# A nanobody against a Stenotrophomonas Abi-like protein

The target is an Abi-like protein from Stenotrophomonas.

Target sequence: MAAYDALRRALSAERLSTYERIASTCGPDVTAESLYVWNMRMCGALMMPVHLCEVVTRNAAASALARQHGQQWPWNDAFRRRLPASSSTSARAALEQAASRATDTPGIVADLPMVFWQQLFTCRFDATLWIPALGTVLRHAPAAHPSVIRKAMHTDIGRIRHLHNRIAHHEPILERDLGADLAAIGRLIHARCPHTLSWLQRHERATTVLAASPLGARA

Starting nanobody, numbered sequentially along the chain: DVQLVESGGGLVQPGGSLRLSCAASGRTVSTYAMGWFRQAPGKAREFVVAIDTTGWTYDAVSLEGRFTISRDNAKNTVYLQINSLRPEDTAVYYCASNERKPGLGVTNPSLYDYWGQGTLVTVSS

Here is the predicted structure of the unmutated complex.
């Protein structure tokens, strides 16, 4: 059709090819255009849950660091030496760069990328951070050894980082297990604050958009 | 087909404890999200606790940690442990399962596919 050909030119054949392929495996009522629209709506709806999840998770990790290394933890030598330092893109380099740009700890927390925070959820930090502090800063995590909870959170954070990166680069997300993505967001927020999760649930639309997925129409 | 049967309700005094059971058939409790909800007279069903397929548990903040979910895979049963019972805990308690992955909707009763008939818990003075 002429209207679809115009969309194809505007978006590129390459970008639409994923949706055309997926539509070809679905019933006749599912079109590449409808999948593209749904994917855009789903990306938009996910930004609120992703935003809140990242803020909550960063603040929990920062609270743990403050408990173990003090309010000036970004400048604490023992903590800095614990960070991997194998390259200019290392966690230590990221912290040193953020500390050179900011005047206080809250500014550094806001400036550090999620990959920095995910790296804290590795076994390297169990003895100095998670064993002593996890139960205090993540009071609503399941009853389990801190290393078990920390490892589960590392996996969940990685999942959400990958989701966020695909959304930010305008890549398709419709083939992802988005239910598992939302579950990971729910676990991360709940571990810190069940009230905040309840608050998100009253305002988010991702659950509704996912329930309306055209891919549920596949035979 | 899928059946959820609650049991263990009854009359208890304030400060007491009670364990409710939800026996499942036609569905394996470890492969779906399972939840407990309650409904006091004249009120909407409200979330109490849930357990997802990874074993992660969720509880309602207003219940102050007094409610705990667990499951026994060998008996295909989930449990609700209720401690420090208060008169406001008087309600019909329902077991429910969510056939979809739990997502953020784990606490939303409208997203659960199957429900038991409920068991009454009465807390008196």
């Amino acid at each position: 059709m002429a209207a679809y050909d115009a969309l194809r030119r505007a978006l590129s054949a390459e970008r639409l090819s994923t949706y055309e392929r997926i539509a070809s495996t679905c019933g006749p009522d599912v079109t590449a255009e409808s999948l593209y629209v749904w994917n855009m709506r789903m990306c938009g709806a996910l930004m609120m849950p992703v935003h809140l999840c990242e803020v909550v998770t960063r603040n929990a990790a920062a609270s743990a660091l403050a408990r173990q290394h003090g309010q000036q933890w970004p400048w604490n030598d023992a903590f800095r030496r614990r960070l991997p330092a194998s390259s200019s893109t290392s966690a230590r380099a990221a912290l040193e760069q953020a500390a050179s740009r900011a005047t206080d700890t809250p500014g550094i927390v806001a400036d550090l990328p999620m990959v920095f925070w995910q790296q804290l959820f590795t076994c390297r930090f169990d003895a100095t951070l998670w064993i002593p502090a996890l139960g205090t800063v993540l009071r609503h995590a399941p009853a389990a050894h801190p290393s078990v909870i920390r490892k589960a959170m590392h996996t969940d954070i990685g999942r959400i980082r990958h989701l966020h990166n695909r959304i930010a680069h305008h890549e398709p997300i419709l083939e992802r297990d988005l239910g598992a993505d939302l579950a990971a967001i729910g676990r991360l927020i709940h571990a810190r604050c069940p009230h905040t999760l309840s608050w998100l649930q009253r305002h988010e639309r991702a659950t509704t958009v996912l329930a309306a997925s055209p891919l549920g129409a596949r035979a | 087909d899928v059946q959820l049967v609650e049991s263990g309700g009854g009359l208890v005094q304030p400060g007491g404890s009670l364990r409710l059971s939800c026996a499942a058939s036609g569905r394996t409790v470890s492969t779906y999200a399972m939840g407990w909800f309650r409904q006091a007279p004249g009120k909407a069903r409200e979330f109490v606790v849930a357990i997802d397929t990874t074993g992660w548990t969720y509880d309602a903040v207003s219940l102050e940690g007094r409610f705990t979910i667990s499951r026994d895979n060998a008996k295909n049963t989930v449990y609700l442990q209720i401690n420090s019972l208060r008169p406001e805990d008087t309600a019909v308690y329902y077991c429910a399962s969510n056939e979809r992955k739990p997502g953020l909707g784990v606490t939303n009763p409208s997203l659960y596919d199957y429900w038991g008939q409920g068991t009454l818990v009465t807390v008196s003075s």

All structures and binding effects described here are computed predictions, and none has been measured.

## The CDR3 loop

The first mutant, Thr107→Ser in the nanobody's CDR3, is predicted to stabilize the complex. Thr107 hydrogen-bonds to target Gln201, whereas serine only grazes it. The benefit may come from the loop resettling: binder Pro102 now rests on target Leu210 and Ala211, and binder Leu104 trades a hydrogen bond to Gln201 for a backbone-to-backbone one with target Gly186. Binder Lys101 loses its salt bridge to target Asp177. This mutant becomes the parent, the design on which further mutations are made.

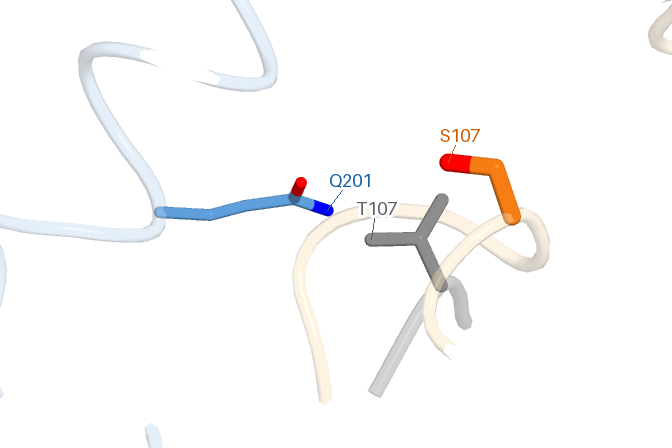
Thr107→Ser beside target Gln201, with the old side chain gray, the new one orange and the target's residues blue. These views use one predicted model apiece and draw its polar contacts as dashes; a bond that most other predictions lack is treated as absent in the text.

Glu99→Leu, also in CDR3, is predicted to destabilize the complex. Neither side chain holds a contact with the target, so the effect is presumably indirect. The Lys101 salt bridge returns, while the new Pro102 packing and the bond to Gly186 disappear. The parent stays.

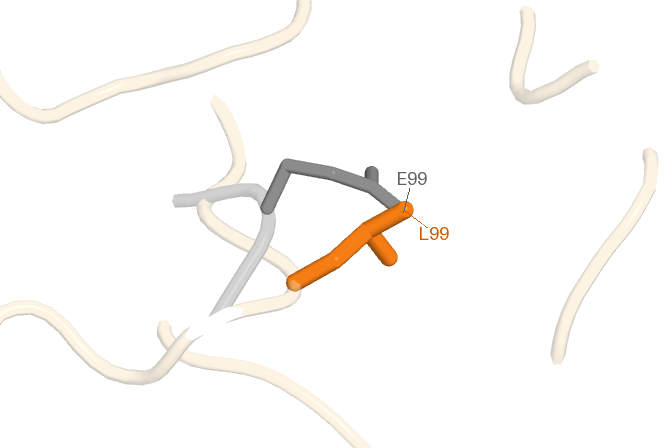
Glu99→Leu, with no target residue near enough to draw.

With Lys101→Gly, predicted stability is essentially unchanged. Lysine has no lasting target contact in this parent, and glycine makes none. The Pro102 packing and Gly186 bond vanish here too, so their loss alone does not explain the previous result. The mutation is not kept.

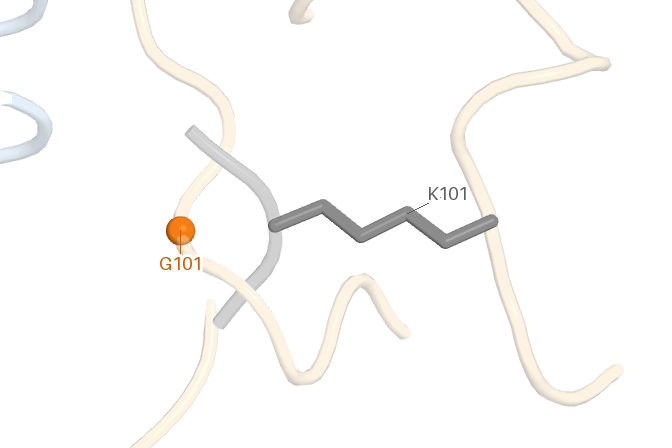
Lys101→Gly, with the old binder overlaid on the new pose and no target residue within drawing range.

## CDR2 and the middle of CDR3

Together, Trp56→Gln and Asp59→Tyr in CDR2 are predicted to destabilize the complex severely. In the parent, Trp56 lies against Ala141 and Pro142 of a target loop and Arg187 and Ala191 of a target helix, while Asp59 just brushes target His140 and His190. The mutant cannot be placed reliably on the target and is dropped. Losing the broad indole ring is a plausible cause, but the two mutations cannot be separated.

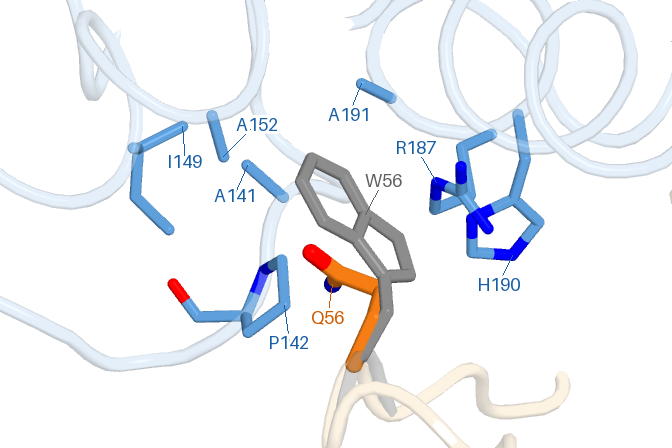
Trp56→Gln overlaid on the parent's pose, among target residues including Ala141, Pro142, Arg187 and Ala191.

Trp56→Phe alone also brings a large predicted destabilization. Again no dependable pose emerges, which suggests that an aromatic ring is not enough: phenylalanine may be too small to span the target's loop and helix. Tryptophan stays.

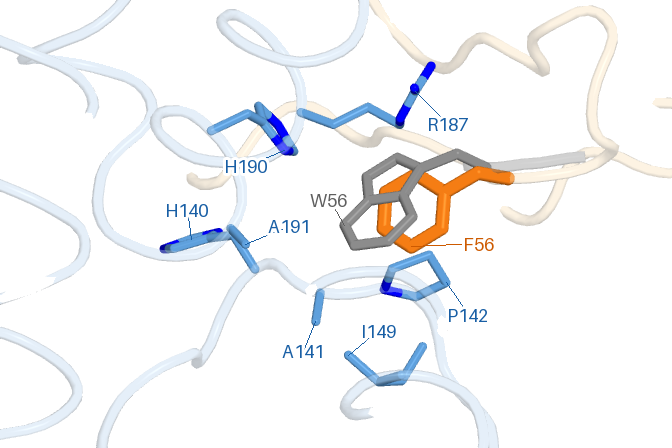
Trp56→Phe overlaid on the parent's pose, near target Ala141, Pro142, Arg187 and Ala191.

The next mutant pairs Asp52→Trp in CDR2 with Leu104→His in CDR3, and is predicted to destabilize the complex greatly. Asp52 forms a salt bridge with target Arg187, and Leu104 nestles among target Leu182, Ile185, Leu200, Gln201 and Glu204. Removing the charge or putting a polar ring in that partly greasy site could each be costly. With no trustworthy pose, neither can be singled out, and both are discarded.

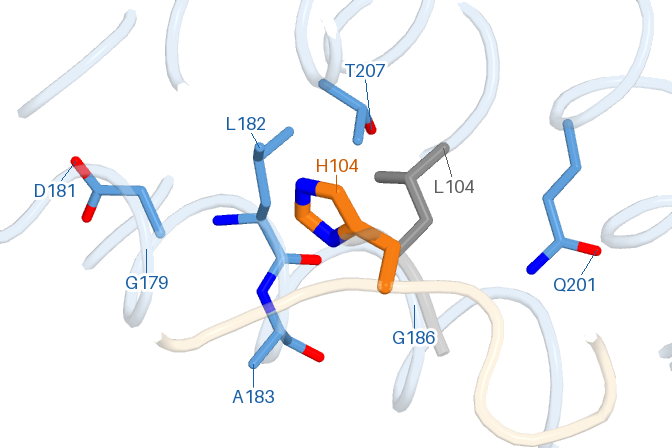
Leu104→His overlaid on the parent's pose, near target residues including Leu182, Gly186, Gln201 and Thr207.

## Positions 101 and 106 of CDR3

Combining Lys101→Gly with Val106→Ser is predicted to stabilize the complex substantially. Neither old side chain has a persistent target contact. Now the Ser106 hydroxyl, a group valine lacks, hydrogen-bonds to target Gln201, and Gly101 lightly touches target Gly179 and Ala183. The pose shifts, bringing binder Tyr58 onto target Leu197, framework Val61 onto target Ser198 and Leu104 onto target Pro49. Since glycine alone made no difference, Ser106 appears to matter, though it may need the flexible glycine nearby. This double mutant is the new parent.

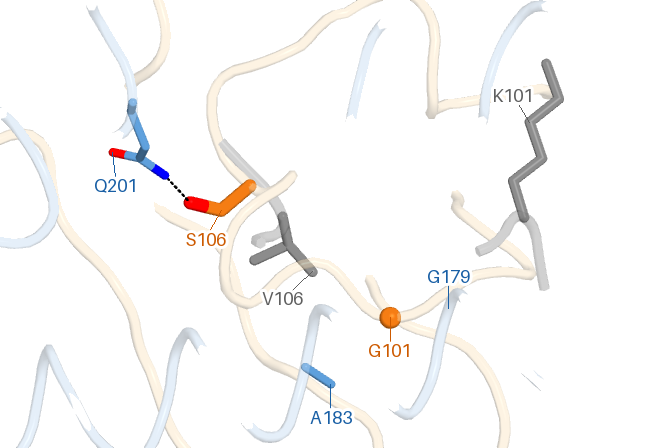
Lys101→Gly and Val106→Ser with target Gly179, Ala183 and Gln201, the old binder overlaid on the new pose.

## The CDR2 face

A large predicted destabilization follows from Asp52→Gly with Asp59→Gly. The salt bridge from Asp52 to target Arg187 is gone, whereas position 59 has no stable contact before or after. The lost charge pair is the likelier cause, although two glycines could also loosen CDR2, and neither is tested alone. The parent keeps both aspartates.

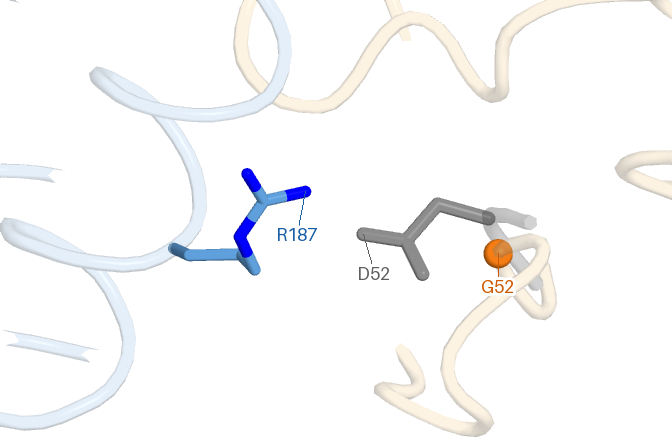
Asp52→Gly beside target Arg187.

Tyr58→His is predicted to destabilize the complex sharply. Tyrosine covers target Gly186, His190 and Leu197; histidine keeps the last two but no longer packs against Gly186. Binder Val61 also leaves target Ser198, and Leu104 leaves target Thr207. A smaller, more polar ring seems to fill this helical surface less well, and it is not adopted.

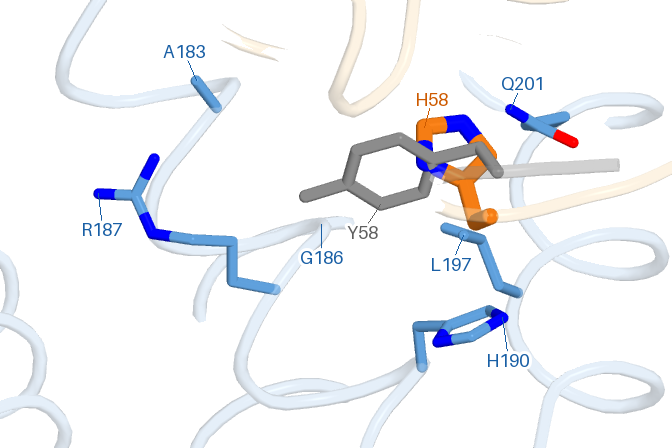
Tyr58→His among target residues including Gly186, His190 and Leu197.

Made on the current parent, Trp56→Phe is predicted to destabilize the complex heavily. This time there is a pose to inspect: phenylalanine retains target Pro142 and Arg187 but loses Ala141 and Ala191. That supports the idea that the site needs the full breadth of tryptophan, which remains in place.

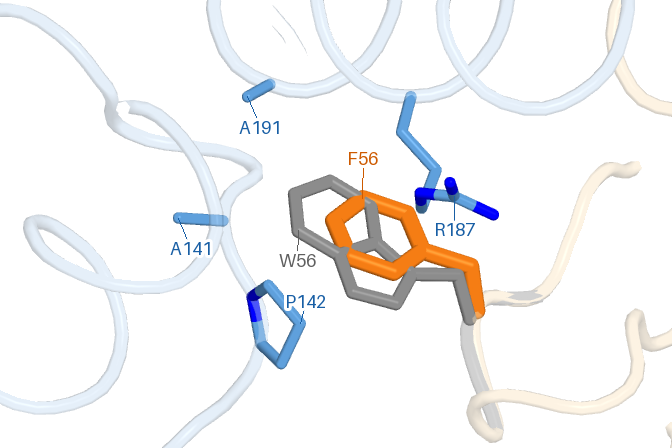
Trp56→Phe with target Ala141, Pro142, Arg187 and Ala191.

## The flanks of CDR3

Glu99→Leu, repeated on this parent, is predicted to stabilize the complex. Position 99 still makes no sustained target contact. Further along the loop, the Gly103 backbone takes over the hydrogen bond to target Gln201 from Leu104, which now packs against Gln201 and leaves target Leu182. These exchanges do not clearly explain the gain, but the reversal shows that a mutation's effect can depend on the surrounding loop. Leu99 is carried into the new parent.

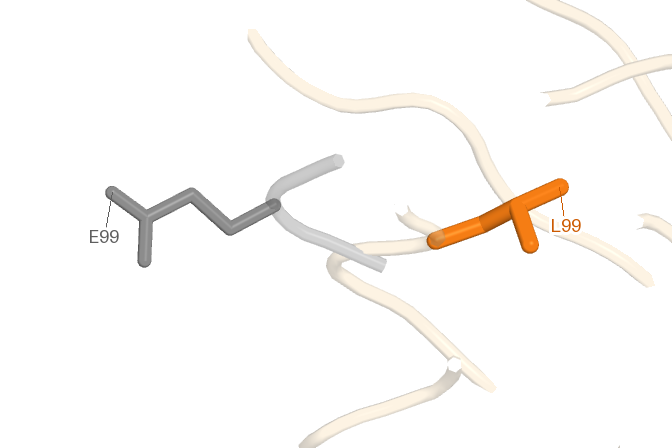
Glu99→Leu, with the old binder overlaid on the new pose and no target residue close enough to show.

For Gly101→Tyr, the prediction is a destabilized complex. Gly101 makes a backbone-to-backbone hydrogen bond with target Gly179. Tyrosine instead packs against Gly179 and Leu210 and bonds to the Leu210 backbone, while binder Arg100 reaches the backbone of target Ala211 and Ser213. These additions apparently fail to offset the losses, which include Trp56 on target Ala141, Pro102 on target Ala183 and the Gly103 bond to Gln201. Glycine is retained.

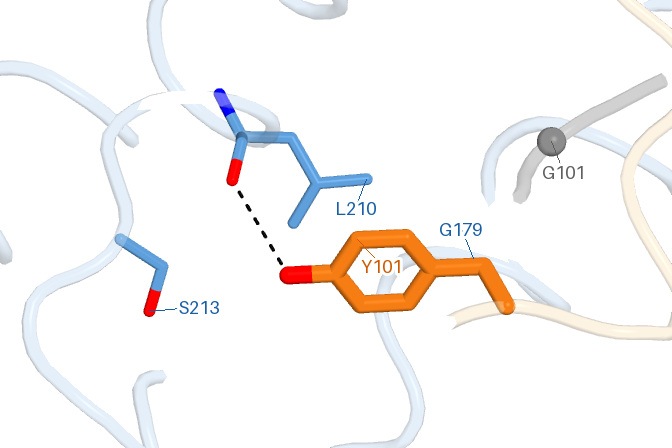
Gly101→Tyr near target Gly179, Leu210 and Ser213, with the old binder overlaid on the new pose.

Restoring the original residue with Gly101→Lys is predicted to destabilize the complex greatly. Lysine forms a salt bridge with target Asp177, but the Gly179 bond is lost, as are Gly103's bond to Gln201, Tyr58 on Leu197 and Val61 on Ser198. Lysine and glycine were interchangeable earlier, so it is probably this later loop arrangement that needs glycine's close backbone approach. The parent stands.

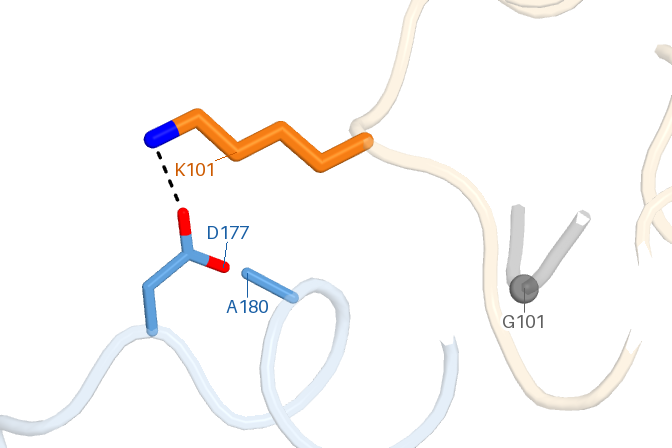
Gly101→Lys near target Asp177 and Ala180, with the old binder overlaid on the new pose.

Leu111→Lys, late in CDR3, is predicted to destabilize the complex markedly. Leucine sits against Thr207, Leu210 and Ala211 on a target helix. Lysine keeps Thr207 and hydrogen-bonds to it, but gives up the other two. A charged tip probably suits this largely nonpolar patch poorly, and the mutation is set aside.

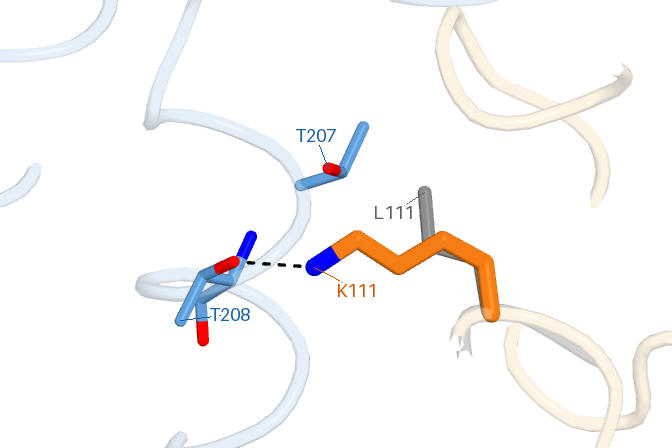
Leu111→Lys beside target Thr207 and Thr208, with the old binder overlaid on the new pose.

## The whole interface

The best design carries Glu99→Leu, Lys101→Gly, Val106→Ser and Thr107→Ser, all in CDR3. Its complex is predicted to be far more stable than the starting one, and its interface is modelled with confidence.

Final sequence: DVQLVESGGGLVQPGGSLRLSCAASGRTVSTYAMGWFRQAPGKAREFVVAIDTTGWTYDAVSLEGRFTISRDNAKNTVYLQINSLRPEDTAVYYCASNLRGPGLGSSNPSLYDYWGQGTLVTVSS

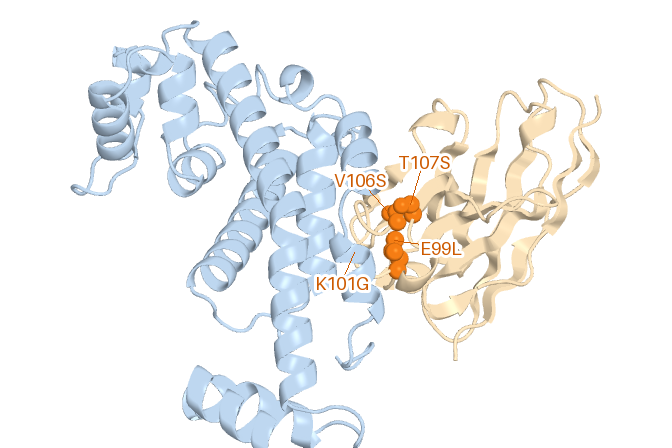
The final complex, with the target pale blue, the binder pale orange and side chains that differ from the start as orange spheres.

In CDR2, the predictions favor tryptophan at 56 to span target Ala141, Pro142, Arg187 and Ala191, and tyrosine at 58 to cover Gly186, His190 and Leu197 and bond to the Arg187 backbone. An acidic residue at 52, paired with Arg187, probably matters too. Framework Val61 extends this face over target Pro194, His195 and Ser198.

In CDR3, they favor glycine at 101 against target Gly179, with Pro102 on Ala183 and the Gly103 backbone bonded to Gln201. Leucine at 104 meets target Pro49, Leu200, Gln201, Glu204 and Thr207, and leucine at 111 covers Thr207, Leu210 and Ala211. Serines at 106 and 107 and leucine at 99 are not among the final contacts and may act by shaping the loop, with Leu99 helping only once Gly101 and Ser106 are present.

The predictions argue against smaller rings at 56 or 58, lysine at 111, and a large side chain at 101 in this final loop, even one that offers a new salt bridge or hydrogen bond.